Nanobody variants against a Paenibacillus DUF2653 protein

The target is a DUF2653 domain-containing protein from Paenibacillus.

Target sequence: MRIQFDEQDIIDSVCVAIAARVNRGQVEGSEPQHVNDISLFFEETKGFSARGRLHYQEYFLNQQELIDAVALYLSAYYSFNAGRLLINLSWDEVAKKFSGEITVER

Starting nanobody, numbered sequentially along the chain: QWQLVESGGGLVQAGGSLRLSCTASGFLSSDYNNGWYRQTAGNEREWVAFIFVHGAAAYADSVKGRFTISRDNAKNTVYLQMNSLKPEDTAVYYCATAEIITHSPISWGQGTPVTVSS

Predicted starting complex, target first:
């Protein structure tokens, strides 16, 4: 099975990941709705990354943390087994859009 | 050689609590993703909980709000705190180490049995 994430889906994943980080790793009881100022980046040498703000603190995600954020989002809200999720992020230079493709193995 | 050893299983009454431990040797569990799985006779292993290398956690619907996965890096140990236990939680519980990039399990413990009586 393959799942397609658009840019907003990736942004939502970042919000959930940052909120969980501040909440001792727990999505339950976290406040993803309070995460703001989200930016996604792609650089050929550094890869994908993200930035967001929560409670006047800035948080940064490197490429692996961003991949993990997508896996966390699917696992937390849709009960996917994270151990079966392969995430491939993409940057469309023409459209200036981020996207993701998730392969669900088994 | 990499080894995972589970402990903390046993017999408990419905509504009770148990804490399972998974201690790693031969590697640092904090360098990997970790998961808890469970299995009943004649069935495939069922995913229970997953903790990412950076500390975020996710849970199967059947255990959300009752179970908590955590990590103590100083002890090289991953925990599963199981509260409000039900008879359907009866299973052999396995911990696993999972690859950072693929999230796929690559090493398993031998399992610790949990029995929840009515």
């Amino acid at each position: 099975m393959r799942i397609q994430f658009d840019e907003q889906d990736i942004i939502d994943s970042v919000c959930v990941a940052i909120a969980a980080r501040v909440n001792r790793g727990q999505v339950e009881g976290s406040e993803p709705q309070h995460v703001n100022d989200i930016s996604l980046f792609f650089e050929e040498t550094k890869g994908f990354s993200a930035r967001g703000r929560l409670h006047y603190q800035e948080y940064f995600l490197n490429q692996q943390e961003l991949i993990d954020a997508v896996a966390l989002y699917l696992s937390a809200y849709y009960s996917f087994n994270a151990g079966r999720l392969l995430i491939n992020l993409s940057w469309d230079e023409v459209a200036k859009k981020f996207s993701g493709e998730i392969t669900v193995e088994r | 050689q990499w080894q995972l050893v589970e402990s903390g299983g046993g017999l408990v009454q419905a509504g009770g609590s148990l804490r399972l431990s998974c201690t790693a040797s031969g590697f640092l569990s904090s360098d990997y993703n970790n998961g808890w799985y469970r299995q009943t006779a004649g069935n495939e292993r069922e995913w229970v909980a997953f903790i990412f290398v950076h500390g975020a956690a996710a849970y199967a619907d059947s255990v959300k709000g009752r179970f908590t996965i955590s990590r103590d890096n100083a002890k090289n140990t991953v925990y599963l705190q199981m509260n409000s236990l039900k008879p359907e939680d009866t299973a052999v519980y396995y911990c696993a180490t999972a690859e950072i990039i693929t999230h796929s399990p690559i090493s398993w413990g031998q399992g610790t049995p949990v029995t929840v009586s009515s």

All structures and binding outcomes described here are computed predictions, and none comes from an assay.

In the first step, the F52M/S104H substitution is predicted to reduce affinity for the target. In the starting binder, F52 of CDR2 rests against target D68, A71, L72 and A82, while S104 of CDR3 hydrogen-bonds to the backbone of target G83. The variant cannot be placed reliably on the target, and either mutation could be responsible. The starting design remains the template, the best design so far, on which each step is built and judged.

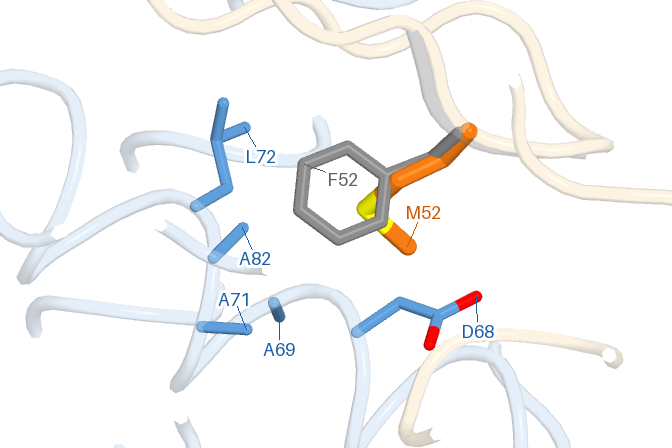
F52M, laid onto the template's pose beside target D68, A71, L72 and A82, with the old side chain gray, the new one orange and target residues blue. These views use one predicted model apiece and draw its polar contacts as dashes; some don't hold up in repeat predictions, and the text doesn't count them.

Variant A56L has far higher predicted affinity than the template. Alanine at this CDR2 position reaches only target L72. Leucine keeps that contact and extends to the target's helical A17, A20 and R21 and to loop residue G25. Burying more nonpolar surface probably outweighs the contacts lost between binder F52 and target A82 and between binder A58 and target S75. A56L is carried forward.

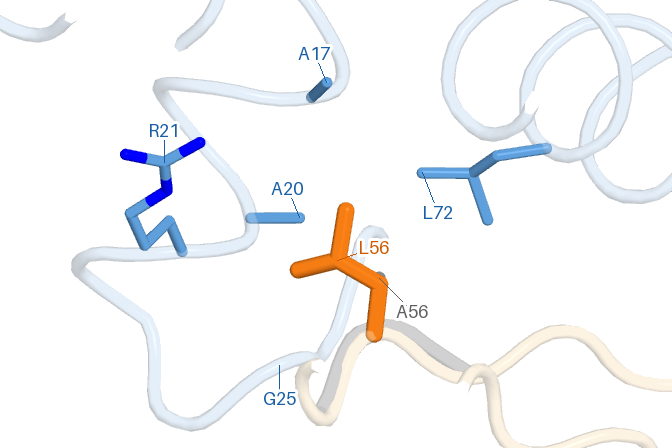
A56L among target A17, A20, R21, G25 and L72.

If F50I/V53L/I100Q/I101R is made, binding is expected to be much poorer. In the template, F50 of CDR2 covers target A82 and G83, and I100 of CDR3 meets target Q64 through packing and a backbone hydrogen bond. Binder V53 and I101 only graze the target. With four mutations and no dependable model of the complex, the cause stays open.

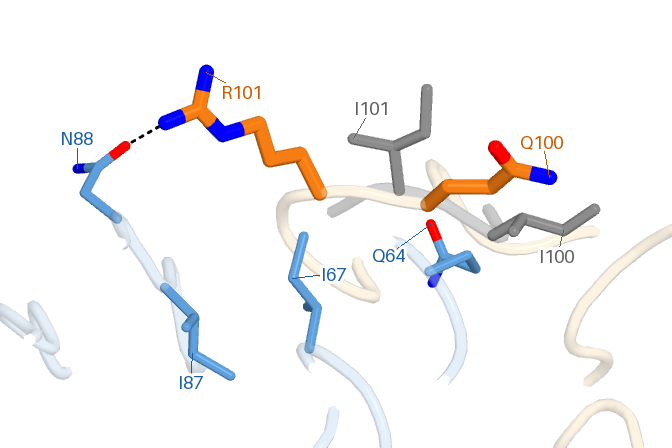
I100Q/I101R near target Q64, I67, I87 and N88.

With H54Y/S104R installed, the nanobody is predicted to be a superior binder. In CDR2, Y54 gives up histidine's hydrogen bond to target D68 for one to N62, and lies against target Q64 and E65. In CDR3, a serine that now only brushes target G83 becomes an arginine, long enough to form a salt bridge with target E105. Either mutation may supply the gain, and both enter the template, although binder L56 loses contact with target G25.

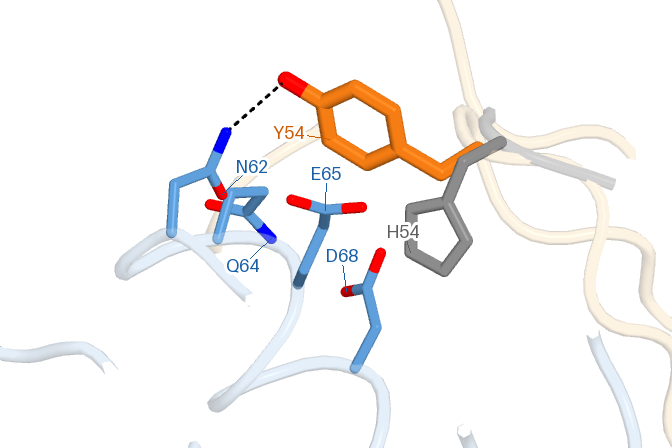
H54Y beside target N62, Q64, E65 and D68.

The Y54Q/G55L substitution reduces computed affinity. Binder Q54 hydrogen-bonds to target D68 but abandons tyrosine's contacts with N62, Q64 and E65. Binder L55, like the glycine before it, scarcely reaches target G25. Elsewhere, binder L56 regains target G25, while binder Y59 and T102 lose their packing against target Q26 and L86. The exchange appears unfavorable overall, and neither mutation is kept.

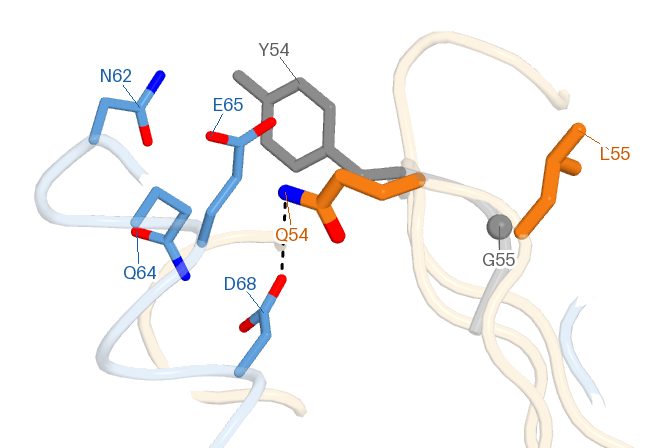
Y54Q/G55L with target N62, Q64, E65 and D68.

For variant F50L/Y54Q, predicted affinity is far lower than the template's. Binder L50 hardly meets target A82, where phenylalanine covers both A82 and G83, and binder Q54 retains only the contact with target E65. Framework W47 also parts from target F80. Removing two aromatic rings plausibly leaves the surfaces less well matched.

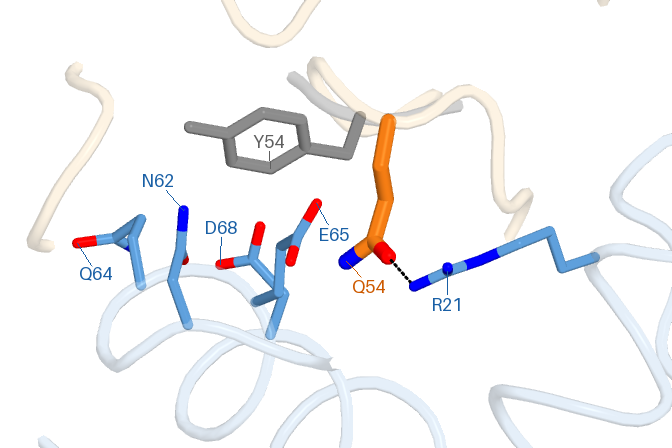
Y54Q near target R21, N62, Q64, E65 and D68.

If H103M is made, modelled binding is much poorer. The template's H103, in CDR3, hydrogen-bonds to target D68 and the backbone of L85 while resting on G83. The variant yields no trustworthy bound structure, but methionine lacks the ring nitrogens that make such bonds, which is a likely reason for the loss.

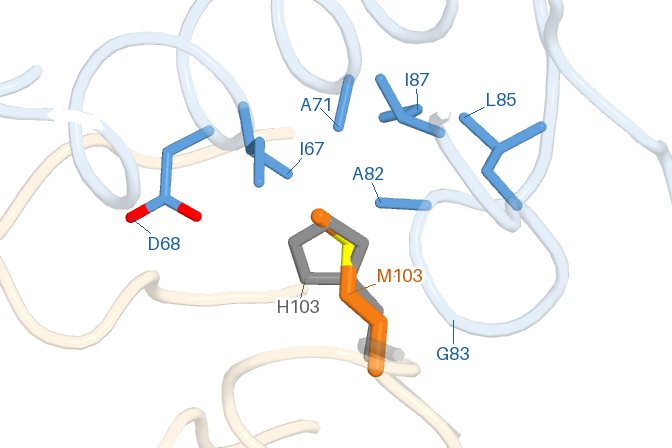
H103M among target D68, A71, G83 and L85.

With F50Y/Y54H/Y59N/E99D installed, the nanobody is expected to bind more tightly. Binder Y50 keeps the ring against target A82 and G83, and the restored H54 again hydrogen-bonds to target D68. Binder N59 loses tyrosine's hydrogen bond to target Q26, and CDR3 position 99 makes no lasting contact in either form. In the framework, Y37 gains a hydrogen bond and packing with target N81, and W47 reaches target S75. Against this, binder D61 loses a hydrogen bond to target S79, and CDR3 loses some packing on target Q64 and L86. No single mutation can be credited, and all four pass into the template.

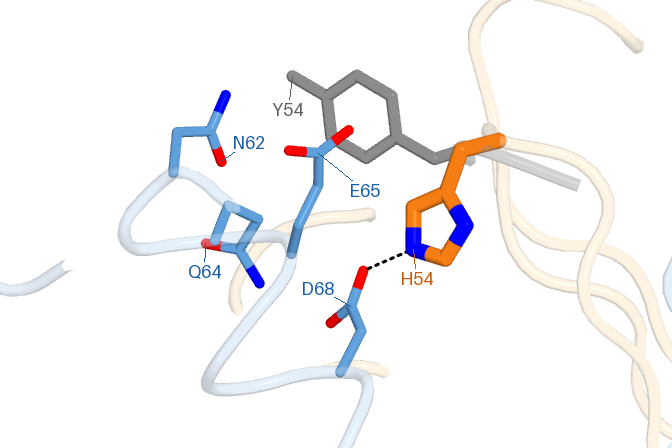
Y54H beside target N62, Q64, E65 and D68.

The Y50I substitution lowers predicted affinity. Isoleucine only skims target A82, and the disturbance spreads to CDR3: H103 and P105 leave target G83, and H103 loses its bond to the backbone of target L85. New hydrogen bonds from binder D61 and I101 do not make up the difference. A flat ring probably fits the target's small A82 and G83 better than a branched chain does.

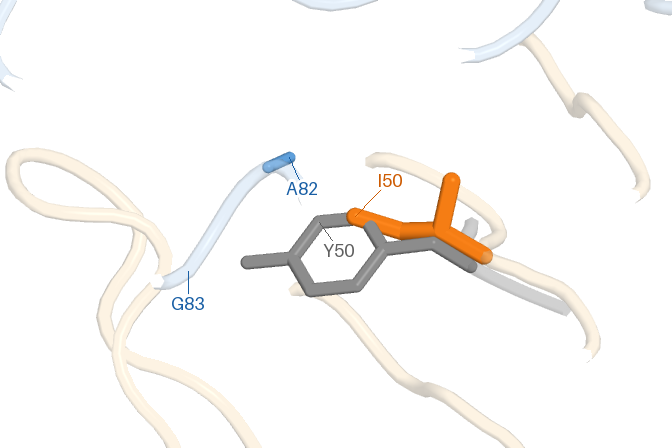
Y50I next to target A82 and G83.

Variant Y50F is similar to the template in computed affinity. Phenylalanine still lies on target A82, though no longer on G83. Binder Y37 loses target N81, while the backbone of binder I101 gains a hydrogen bond to target Q64. The ring thus seems to matter more than its hydroxyl. The template retains Y50.

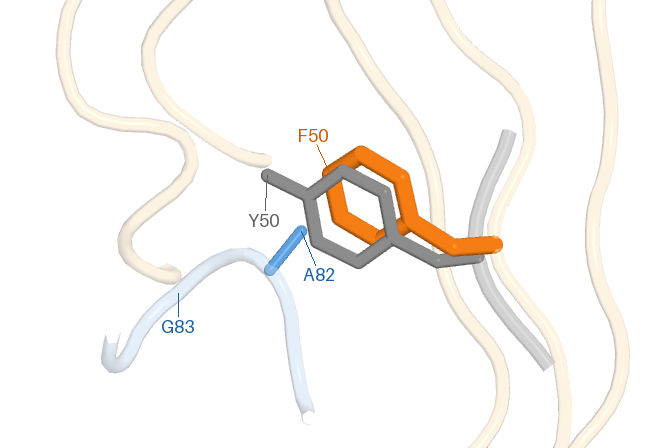
Y50F next to target A82 and G83.

If H103F is made, binding is predicted to be poorer. Phenylalanine settles against the target helix at I67, D68 and A71, but cannot reproduce histidine's hydrogen bonds to target D68 and L85. Binder Y50 and P105 also lose target G83. Nonpolar packing appears to be an incomplete substitute for these polar links.

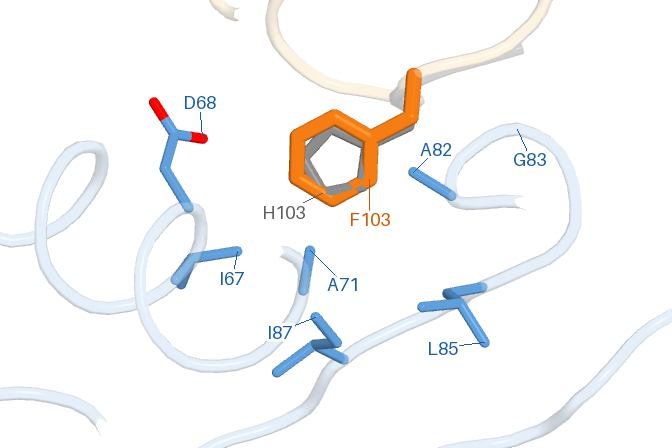
H103F among target I67, D68, A71, G83 and L85.

With F52R installed, the nanobody is expected to be a far inferior binder. The template's F52 sits on the helical patch formed by target D68, A71 and L72. No reliable arrangement emerges for the variant. Arginine's charge is presumably costly to bury against alanine and leucine, even with an aspartate nearby.

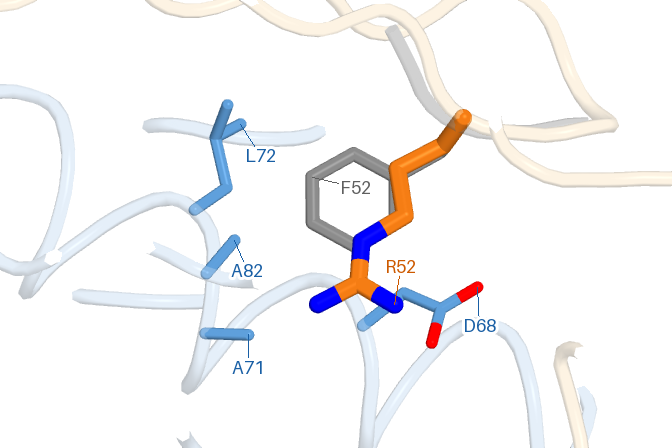
F52R, laid onto the template's pose beside target D68, A71, L72 and A82.

The I100N/H103S substitution sharply reduces predicted affinity. Binder N100 preserves the hydrogen bond to target Q64, which is made through the main chain. The short S103 touches target A82 but loses histidine's bonds to D68 and L85, and binder Y50 and P105 come away from target G83. Hydrogen bonds gained elsewhere do not compensate. Earlier steps make H103S the likelier cause, although I100N may contribute.

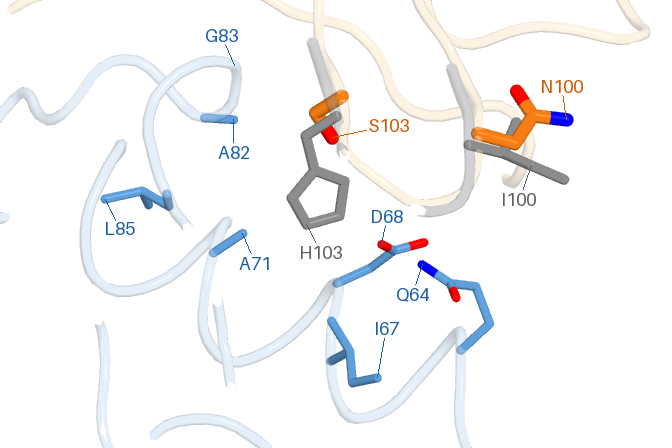
I100N/H103S near target Q64, D68, A82, G83 and L85.

Variant A57I has lower modelled affinity than the template. This CDR2 residue keeps its main-chain hydrogen bond with the backbone of target G25 and adds packing there, but its neighbor A58 loses target A76. The larger side chain may shift the segment, though the contacts do not clearly explain the result.

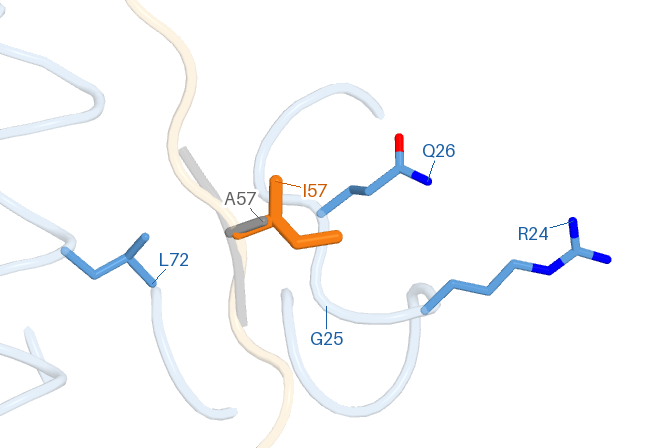
A57I beside target R24, G25, Q26 and L72.

If F52Y/A57S/I100W/R104I is made, binding is expected to be much weaker. Isoleucine cannot maintain binder R104's salt bridge with target E105, and Y52 would bring a hydroxyl toward target A71 and L72. Binder positions 57 and 100, which bond to the target through their backbones, also grow larger. The bound structure is too uncertain to distinguish these effects.

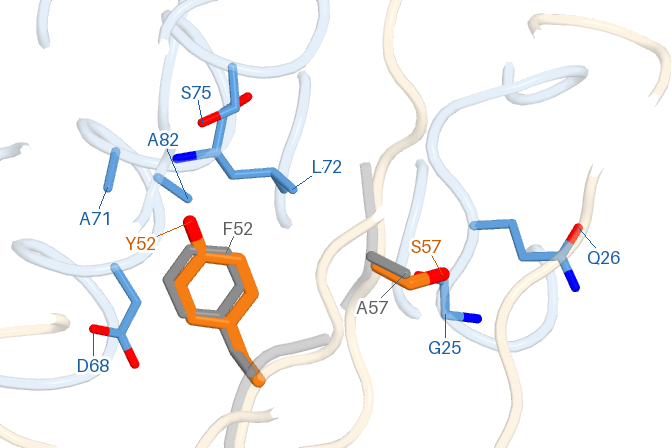
F52Y/A57S with target G25, Q26, D68, A71 and L72.

With H54K/A57V/A58I/R104L installed, the nanobody is predicted to be a much poorer binder. The mutations replace the histidine bonded to target D68 and the arginine paired with target E105. They also put branched side chains where alanines lie close to target G25, S75 and A76. Crowding and lost polar contacts are both plausible, but there is no dependable structure to confirm either.

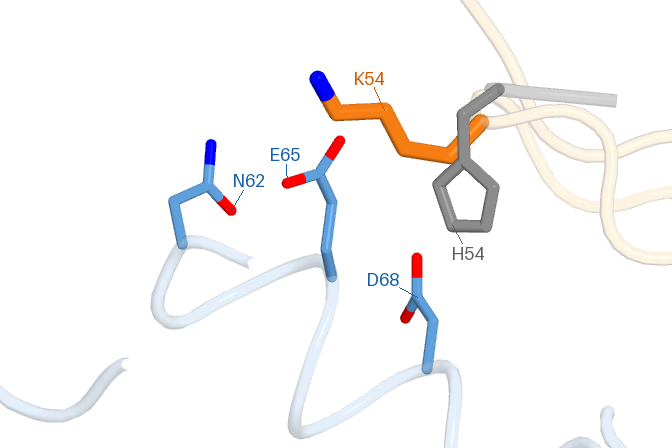
H54K, laid onto the template's pose near target N62, E65 and D68.

The Y50R substitution greatly reduces computed affinity. The ring covering target A82 and G83 gives way to a flexible, charged chain, and the variant finds no convincing placement. Those target residues offer no opposite charge, and the result fits the preference for an aromatic ring inferred at this position.

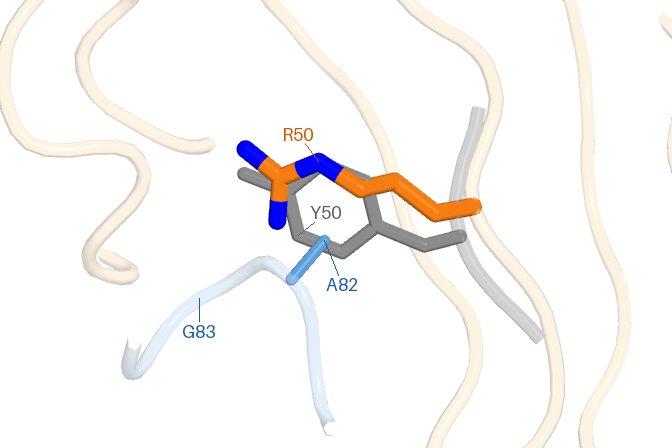
Y50R next to target A82 and G83.

Variant Y50F/A58T has far lower predicted affinity than the template. Binder T58 hydrogen-bonds to target S75 and reaches L72, but gives up alanine's contact with target A76. Binder F50 stays on target A82, while framework Y37 and W47 lose target N81 and S75, respectively. Because Y50F alone is about neutral, the loss points to A58T, at least alongside F50. Threonine's bulk may cost more than its hydrogen bond returns.

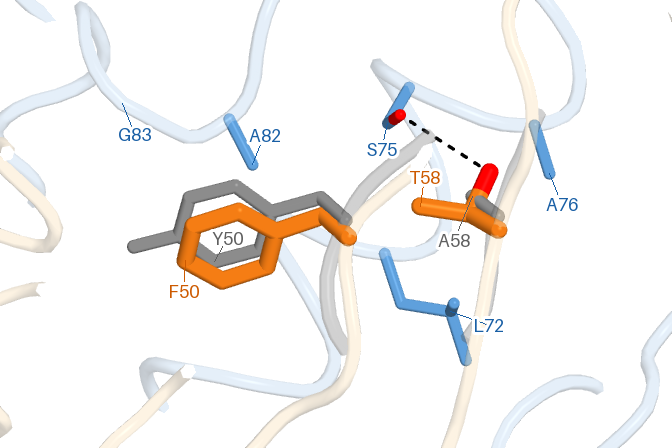
Y50F/A58T with target L72, S75, A76, A82 and G83.

The best design overall is the template established in the eighth step. It carries F50Y/A56L/Y59N/E99D/S104R, with position 54 returned to histidine. It is predicted to bind far better than the starting nanobody, and its interface is modelled with confidence.

Final sequence: QWQLVESGGGLVQAGGSLRLSCTASGFLSSDYNNGWYRQTAGNEREWVAYIFVHGLAANADSVKGRFTISRDNAKNTVYLQMNSLKPEDTAVYYCATADIITHRPISWGQGTPVTVSS

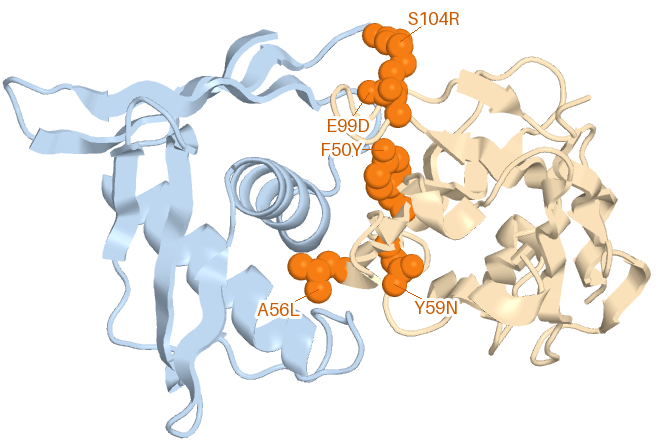
The whole final complex, with the target pale blue, the binder pale orange and the side chains that differ from the start shown as orange spheres.

The predictions favor a binder that covers the target's nonpolar patches with well-fitted side chains. Leucine at binder position 56, spanning target A17, A20, R21 and L72, gives the one large gain traceable to a single mutation. Phenylalanine suits position 52, against target A71 and L72, and either tyrosine or phenylalanine suits position 50, over target A82 and G83. Framework Y37 and W47 extend this aromatic surface around target N81, although neither is varied.

Among polar contacts, the predictions favor histidine at binder position 103, linking target D68 to the backbone of L85. Arginine at 104, facing target E105, and histidine or tyrosine at 54 also appear in improved designs, though only together with other mutations. Binder positions 57 and 58 seem best left as alanine. The changes to avoid are arginine at 50 or 52, an aliphatic chain at 50, replacement of H103, and branched bulk at 57 or 58, even when it brings a new contact.